A phenylalanine on a helix, close beside an exposed β-strand, marked the binding site on this target, a class II aldolase/adducin N-terminal domain-containing protein from Bacteria division TA06. All structures and binding effects described here were computed, and only experiments could confirm them.

The target sequence: MTSEFPAHAAIHAVLKRAKPSLRAVLHTHPTHLIALTHLPAYADKPDVVLDRLLRLHPETRFHLPAGVGSIPYRIPGSLELGEATAQALEEFDIVLWKKHGVVAVAESLSRAFDRVEVLAKAAEIYLAVLAAGQDPTLIEGDQMALTREAYRRRARGEVTERTDSNR

The starting 65-residue minibinder: GEVKLDDEGSVVSEYADNIEEAKEIFENWKKIAKERDVPAVLEIFLDEEMMVVFVYNDEELEEFL

The two are predicted to dock like this:
């Protein structure tokens, strides 16, 4: 058993009840997401930082439609960490463990990796813009809504003449 | 021997209803781990009370029941 076994067991119990099609759990340590949780802005208002993260790249919110959860620092392997994570995964499909790592859930391990990778890319972009001494500009609300609808149509298998002209 | 799990590496798990499904999960995971070049421990939860552990590290598979 891993030191994170209590977290995985608690998560699978919640998923079986609340999200039975989500059978895969991934815990990993993506550098840029961990770095993001060290920002003073994250310590102050993690929800604001995470919302901005979802608006840096068009694919991020598509893979994470429920958004991103945030868990304060808890001792690795503790019951408290596992319980807080399982509770958050009732609402979210991915949560950040402050200064530690991430947990994602999905229908498959491949999909869970996709979720971590898309969020880590957004964090890398965010940190690169900050490192340049700038504040990132975000996809605007009306443009984000149009982007999400376009991705929903693609996910439903819709083929339009505009889709064909974009080949 | 006992398989030591790397607490600092990626940890993955999946729920399976039976041993046959667990074997299918393991075969799919080997492909994913190879494609992503990630040394990871796969834990499979069987019937919530049992765990089958597969460790991918190039050489050996070890199963706990």
């Amino acid at each position: 058993m891993t030191s994170e076994f209590p977290a995985h067991a608690a998560i699978h119990a919640v998923l079986k009840r609340a999200k039975p099609s989500l059978r895969a759990v991934l815990h990993t340590h993506p550098t840029h997401l961990i770095a993001l949780t060290h920002l003073p802005a994250y310590a102050d208002k993690p929800d604001v930082v995470l919302d901005r993260l979802l608006r840096l790249h068009p694919e991020t919110r598509f893979h994470l439609p429920a958004g991103v959860g945030s868990i304060p620092y808890r001792i690795p392997g503790s019951l408290e960490l596992g319980e807080a994570t399982a509770q958050a995964l009732e609402e979210f499909d991915i949560v950040l463990w402050k200064k530690h790592g991430v947990v994602a859930v999905a229908e498959s391990l491949s999909r869970a990796f996709d979720r971590v990778e898309v969020l880590a890319k957004a964090a890398e972009i965010y940190l690169a813009v900050l490192a340049a001494g700038q504040d990132p500009t975000l996809i605007e609300g009306d443009q984000m809504a149009l982007t999400r609808e376009a991705y929903r149509r693609r996910a439903r298998g819709e083929v339009t003449e505009r889709t064909d002209s974009n080949r | 021997g006992e398989v030591k799990l790397d607490d600092e590496g990626s940890v993955v798990s999946e729920y399976a209803d039976n041993i046959e499904e667990a074997k299918e999960i393991f075969e799919n995971w080997k492909k994913i781990a190879k494609e992503r070049d990630v040394p990871a421990v796969l834990e499979i939860f069987l019937d919530e009370e049992m765990m089958v552990v597969f460790v991918y590290n190039d050489e050996e598979l070890e199963e706990f029941l």

The binder's first strand paired with the target's strand, forming backbone hydrogen bonds from binder Val11, Ser13 and Tyr15 to target His27, Val25 and Arg23. On one side, the binder's first helix covered target Leu109 and that phenylalanine, Phe113. On the other, its sheet met the target helix bearing Phe5 and His12. Every swap was made in the binder and judged against the current lead, the best design up to that point.

Trial 1 put phenylalanine in place of Asp6: a better binder, by prediction. The loop aspartate had made no lasting contact, whereas the ring lay against target Leu26 and Phe113. Neighboring binder Leu5 also gained a backbone hydrogen bond to target Thr28 and contact with target Pro30 and Val116. Covering this greasy patch probably helped seat the loop, and the variant became the current lead.

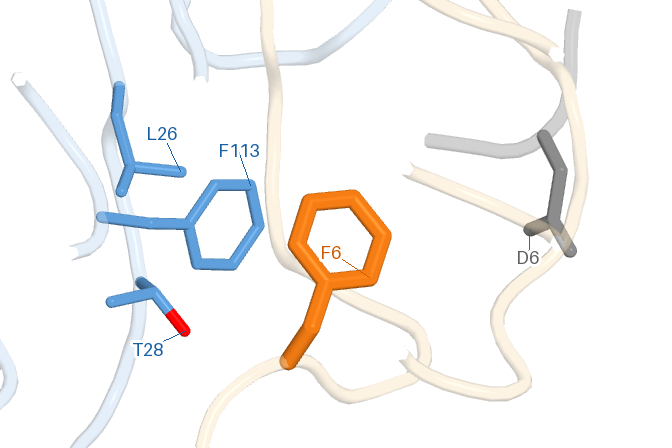
Phenylalanine (orange) in place of Asp6 (gray, overlaid on the new pose), with target Leu26, Thr28 and Phe113 (blue). Each close-up shows one of several predicted models, with close polar atoms joined by dashes; the discussion ignores those that don't recur across predictions.

When trial 2 put glutamate in place of Asp17 and tyrosine in place of Phe45, predicted binding went down. Glutamate kept the salt bridge to target Arg23, and tyrosine still covered target Phe5, His8, Ala9 and His12, though binder Ile32 and Met50 lost contacts. Burying a hydroxyl may have been costly, but neither swap was tested alone.

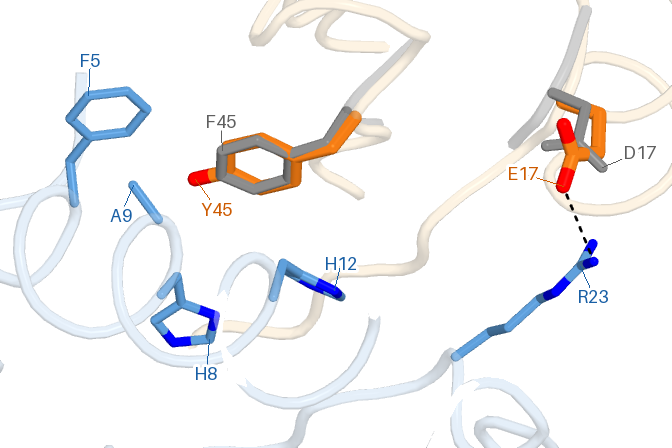
Tyrosine in place of Phe45 and glutamate in place of Asp17, with target Phe5, His8, Ala9, His12 and Arg23.

In trial 3, the modelled affinity with leucine in place of Phe45 and glutamate in place of Asp47 came out behind the current lead's. Leucine reached only His12 of the target helix face that the ring had spanned, while either acid merely grazed target Lys16. Lost coverage at position 45 seemed the likelier cause.

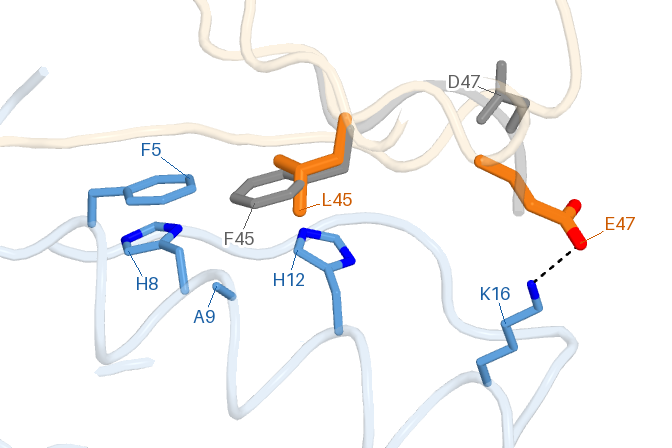
Leucine in place of Phe45 and glutamate in place of Asp47, with target Phe5, His8, Ala9, His12 and Lys16.

With isoleucine in place of Ser10 and serine in place of Glu14, in trial 4, computed binding was worse. Isoleucine had no hydroxyl to keep the hydrogen bond to target Thr28, and the nearby binder loop lost contacts too. The short serine hardly reached target Arg23 and Ala24, where glutamate had rested. Either loss could have mattered.

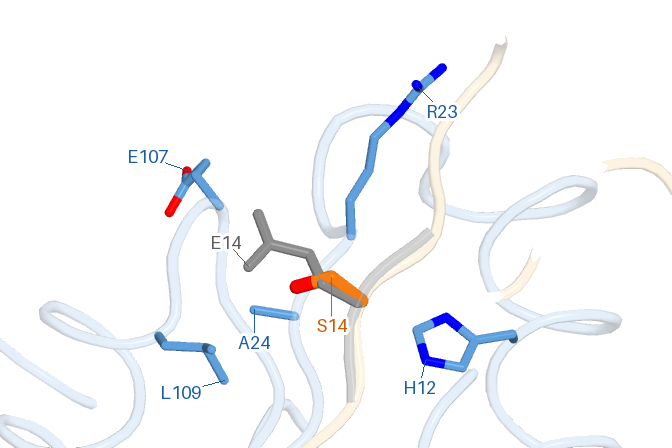
Serine in place of Glu14, near target His12, Arg23 and Ala24.

In trial 5, proline in place of Glu14 and arginine in place of Glu48 were predicted to disfavor binding. Proline, which lacks a backbone NH and generally suits strands poorly, gave up most contact with target Arg23 and Ala24. Arginine lost the faint contact that binder Glu48 had made with target Lys16. The two effects could not be separated.

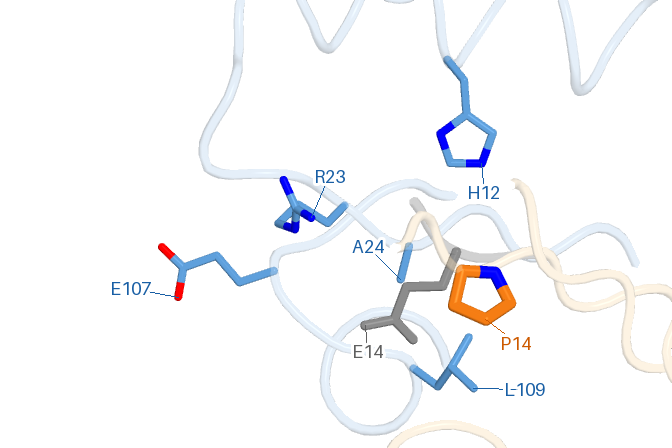
Proline in place of Glu14, near target His12, Arg23 and Ala24.

In the model for trial 6, valine in place of Phe6 and methionine in place of Val12 appeared to weaken binding. Methionine extended from target Leu109 onto Leu26 and Phe113, but valine kept only Phe113, and binder Arg36 lost its salt bridge to target Asp114. Extra bulk on the strand apparently could not stand in for the loop's ring.

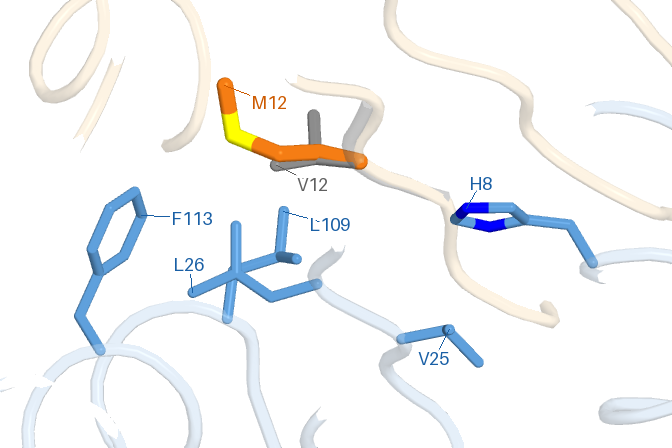
Methionine in place of Val12, with target Leu26, Leu109 and Phe113.

Trial 7 put serine in place of Asp17 and leucine in place of Ile32: a worse predicted binder. Leucine met the same target residues as isoleucine, Leu109, Ser110 and Phe113. Serine, short and uncharged, gave up the salt bridge to target Arg23, which made it the more plausible culprit.

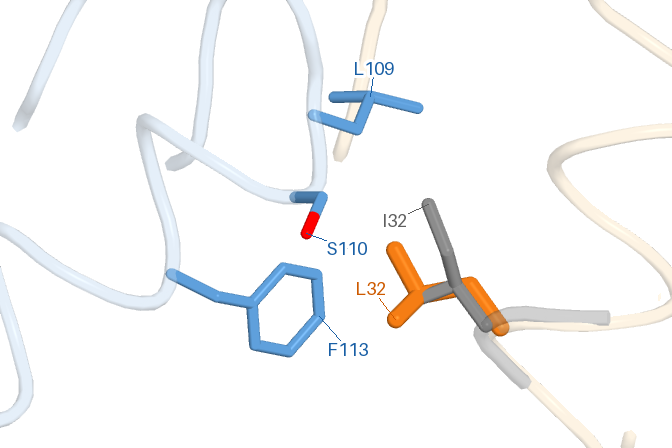
Leucine in place of Ile32, with target Leu109, Ser110 and Phe113.

When trial 8 put arginine in place of Glu14 and proline in place of Glu43, modelled binding fell. Arginine still lay on target Arg23 and Ala24 but brought its positive charge near target Arg167. Proline removed a hydrogen bond to target Thr2, and the binder shifted on the target. Both repulsion and a disturbed second strand may have contributed.

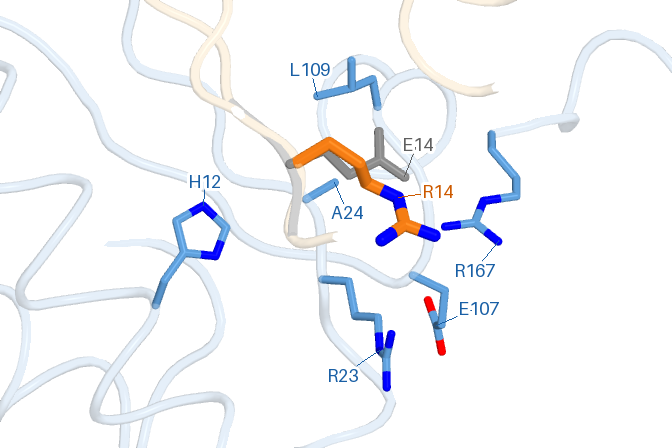
Arginine in place of Glu14, with target Arg23, Ala24 and Arg167.

In trial 9, the predicted affinity with threonine in place of Ser10 and phenylalanine in place of Glu14 came out ahead. Threonine, branched like the earlier isoleucine but bearing a hydroxyl, preserved the hydrogen bond to target Thr28. Phenylalanine kept contact with target Arg23 and Ala24 and also reached Leu109, plausibly burying more nonpolar surface. Binder Phe6 gained contact with target Thr28 and Val116. Both swaps were carried forward, their separate shares unknown.

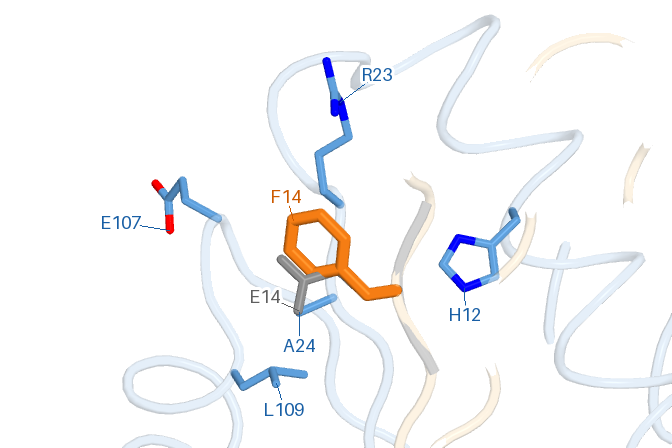
Phenylalanine in place of Glu14, with target Arg23, Ala24 and Leu109.

With isoleucine in place of Val11, in trial 10, computed binding was essentially unaffected. The backbone pairing with target His27 survived, as did contact with target Thr2 and His8. The longer side chain also touched target Glu4, to no evident benefit, so valine stayed.

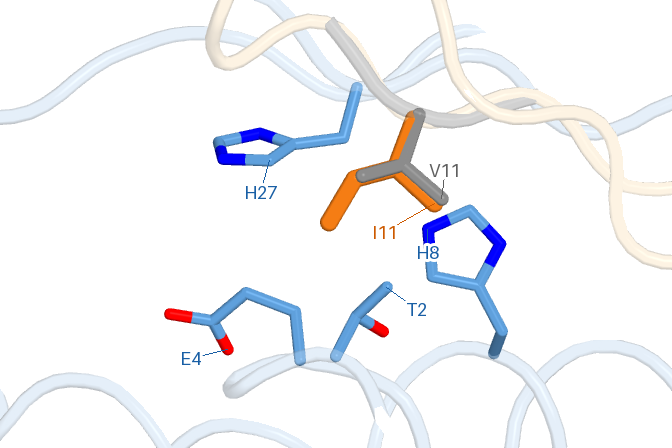
Isoleucine in place of Val11, with target Thr2, Glu4, His8 and His27.

In trial 11, glutamate in place of Lys4 and alanine in place of Val52 had a roughly neutral influence on predicted binding. The glutamate's backbone paired with target Thr31, while alanine fell short of target Phe5 and binder Leu5 lost some packing. Gains and losses may have cancelled, and neither swap was kept.

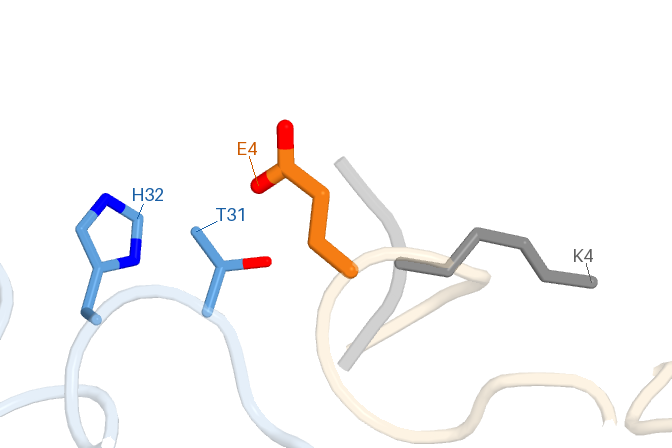
Glutamate in place of Lys4, beside target Thr31 and His32.

As modelled in trial 12, isoleucine in place of both Leu5 and Val12 appeared to leave the binder better at holding the target. Position 5 kept its backbone hydrogen bond to target Thr28 and its contact with Glu117 and Ala120, but left Pro30. Position 12 still met target Leu26, Leu109 and Phe113. Elsewhere, binder Arg36 gained a hydrogen bond to the backbone of target Ser110, and binder Leu42 reached target Leu109. The swapped residues' own contacts did not explain the gain. Both isoleucines entered the current lead.

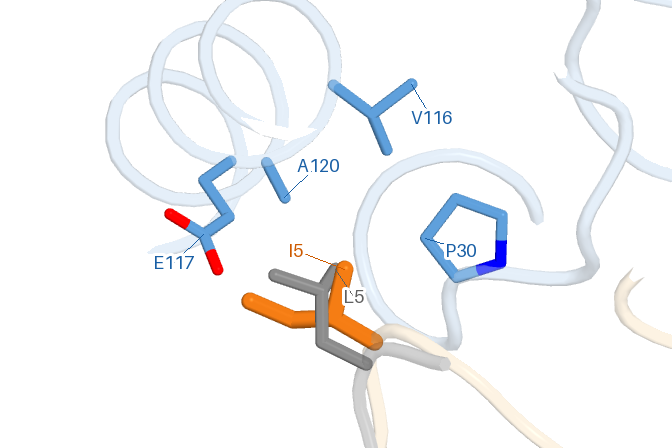
Isoleucine in place of Leu5, with target Pro30, Val116, Glu117 and Ala120.

Trial 13 put lysine in place of Phe45: a far worse binder, by prediction. All of the ring's packing on target Phe5, His8, Ala9 and His12 vanished, and binder Glu43, Asp47 and Val52 lost contacts as well. This swap stood alone, so it was the clearest sign that the ring anchored this flank, a job for which a flexible, charged chain seemed ill suited.

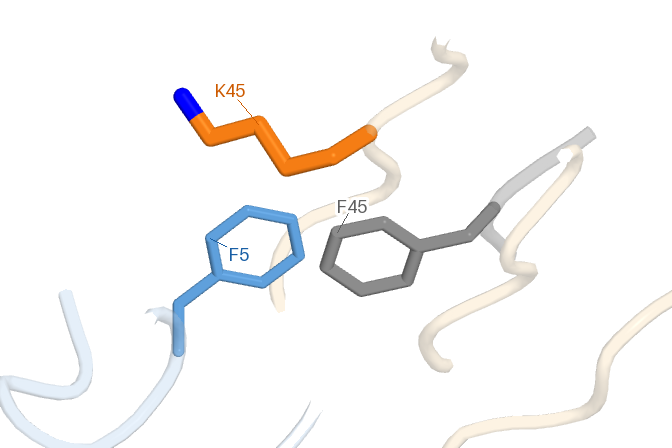
Lysine in place of Phe45, with the old binder overlaid on the new pose and target Phe5 drawn.

When trial 14 put isoleucine in place of Val11, now in the newer lead, predicted binding stayed about level. Contact with target Glu4 appeared again, while binder Val52 and Phe54 slipped off target Phe5 and Met1, respectively. Valine was retained.

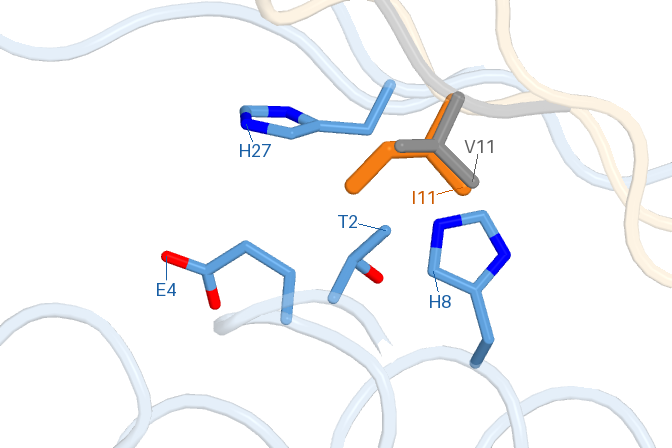
Isoleucine in place of Val11, among target Thr2, Glu4, His8 and His27.

In trial 15, the computed affinity with asparagine in place of Gly9 and threonine in place of Val41 came out about even. Before and after, position 9 only brushed target His27 and His29, and position 41 made no stable contact. Such peripheral positions probably had little at stake, and the current lead stood.

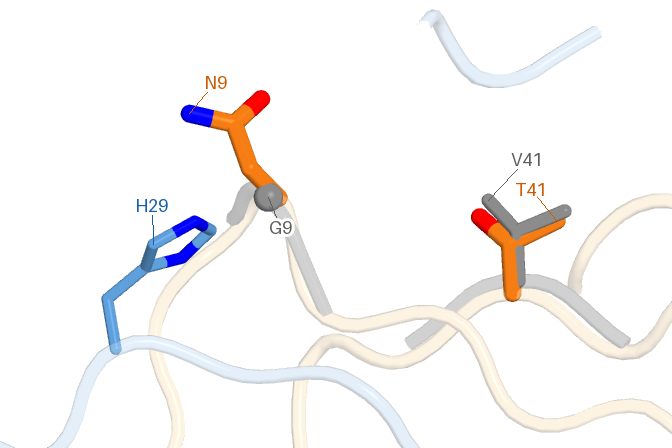
Asparagine in place of Gly9 and threonine in place of Val41, with target His29.

With valine in place of Arg36 and leucine in place of Phe45, in trial 16, predicted binding was far worse. Arginine had lain across target Phe113, bonded to the backbone of Ser110 and formed salt bridges with Asp114 and Glu117; valine did none of this. Leucine held only target Ala9 and His12, and the binder changed position. Weakening both flanks at once likely explained the size of the drop.

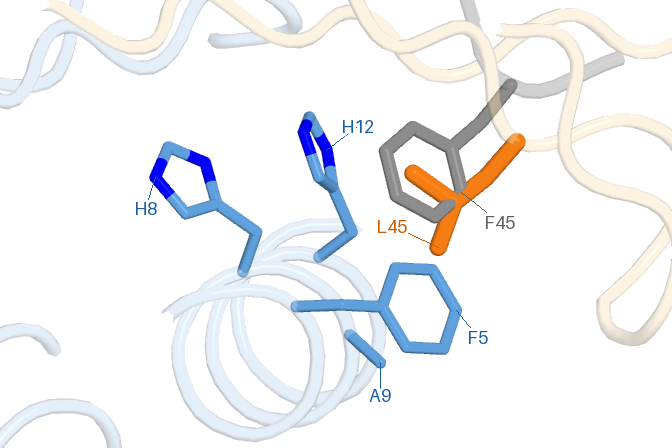
Leucine in place of Phe45, with target Phe5, His8, Ala9 and His12.

In trial 17, glutamate in place of Tyr15 and leucine in place of Ile32 had little influence on modelled binding. Glutamate kept the backbone pairing with target Arg23 and formed a salt bridge to target Lys16, but binder Asp47 lost its own bridge to that lysine, perhaps an even trade. Leucine still covered target Leu109 and Phe113 and added Ser110. Neither swap was adopted.

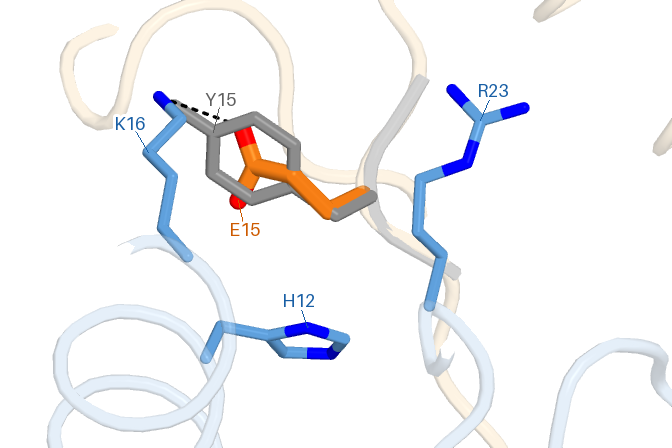
Glutamate in place of Tyr15, with target His12, Lys16 and Arg23.

In the model for trial 18, glutamine in place of Glu21 and methionine in place of Phe54 appeared to leave binding no better or worse. Glutamine gave up a salt bridge to target Arg23, and methionine lost the ring's contact with target Met1 and Phe5. These contacts apparently contributed little, and the current lead was unchanged.

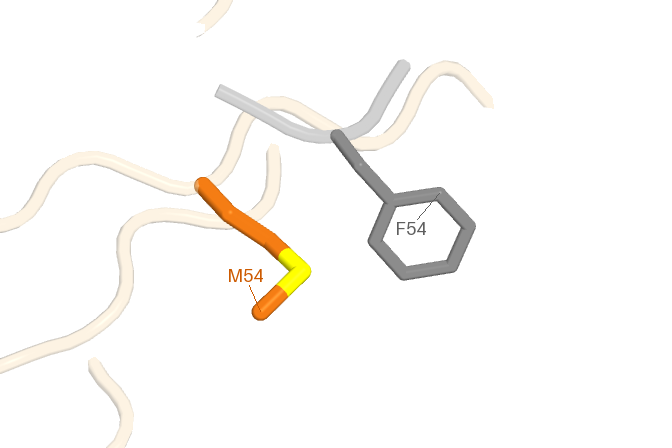
Methionine in place of Phe54, with the old binder overlaid on the new pose and no target residue near enough to draw.

The best design overall came from trial 12 and carried Ile5, Phe6, Thr10, Ile12 and Phe14. It was predicted to bind far better than the starting binder, with a confidently modelled interface.

Its sequence: GEVKIFDEGTVISFYADNIEEAKEIFENWKKIAKERDVPAVLEIFLDEEMMVVFVYNDEELEEFL

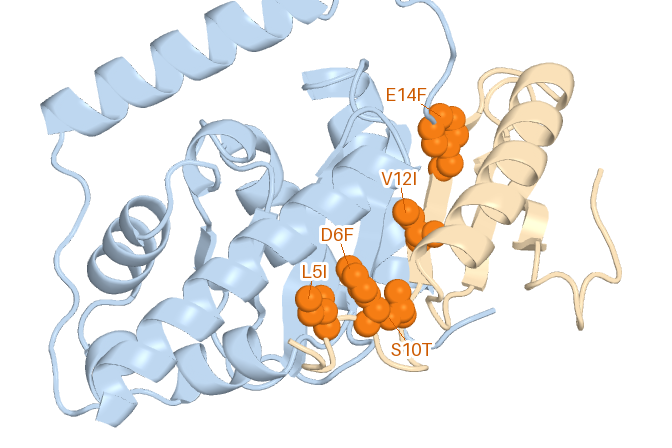
The final complex, with the target pale blue, the binder pale orange and the side chains changed from the start as orange spheres.

Taken together, the predictions favored a binder that paired its backbone with the target strand from Arg23 to His27 and covered the nonpolar surface on both sides. Around target Leu26, Leu109 and Phe113, that meant phenylalanine at binder position 6, the only gain traced to a single swap. Phenylalanine at 14 was favored together with threonine at 10, whose hydroxyl suited target Thr28, and isoleucines at 5 and 12 were favored as a pair. On the opposite flank, phenylalanine at binder position 45 fitted the target helix from Phe5 to His12, and every design that replaced it fared worse.

At the rim, the predictions leaned toward keeping binder Arg36 beside target Asp114 and Glu117, and binder Asp17 beside target Arg23, though that evidence came from paired swaps. Binder positions 4, 9, 11, 15, 21, 32, 41, 52 and 54 each tolerated a change without gain. The clearest thing to avoid was lysine at 45. Less certainly, the predictions also disfavored proline in the binder's strands, a small side chain at 6 or 14, the loss of the hydroxyl at 10, and a positive charge at 14, close to target Arg167.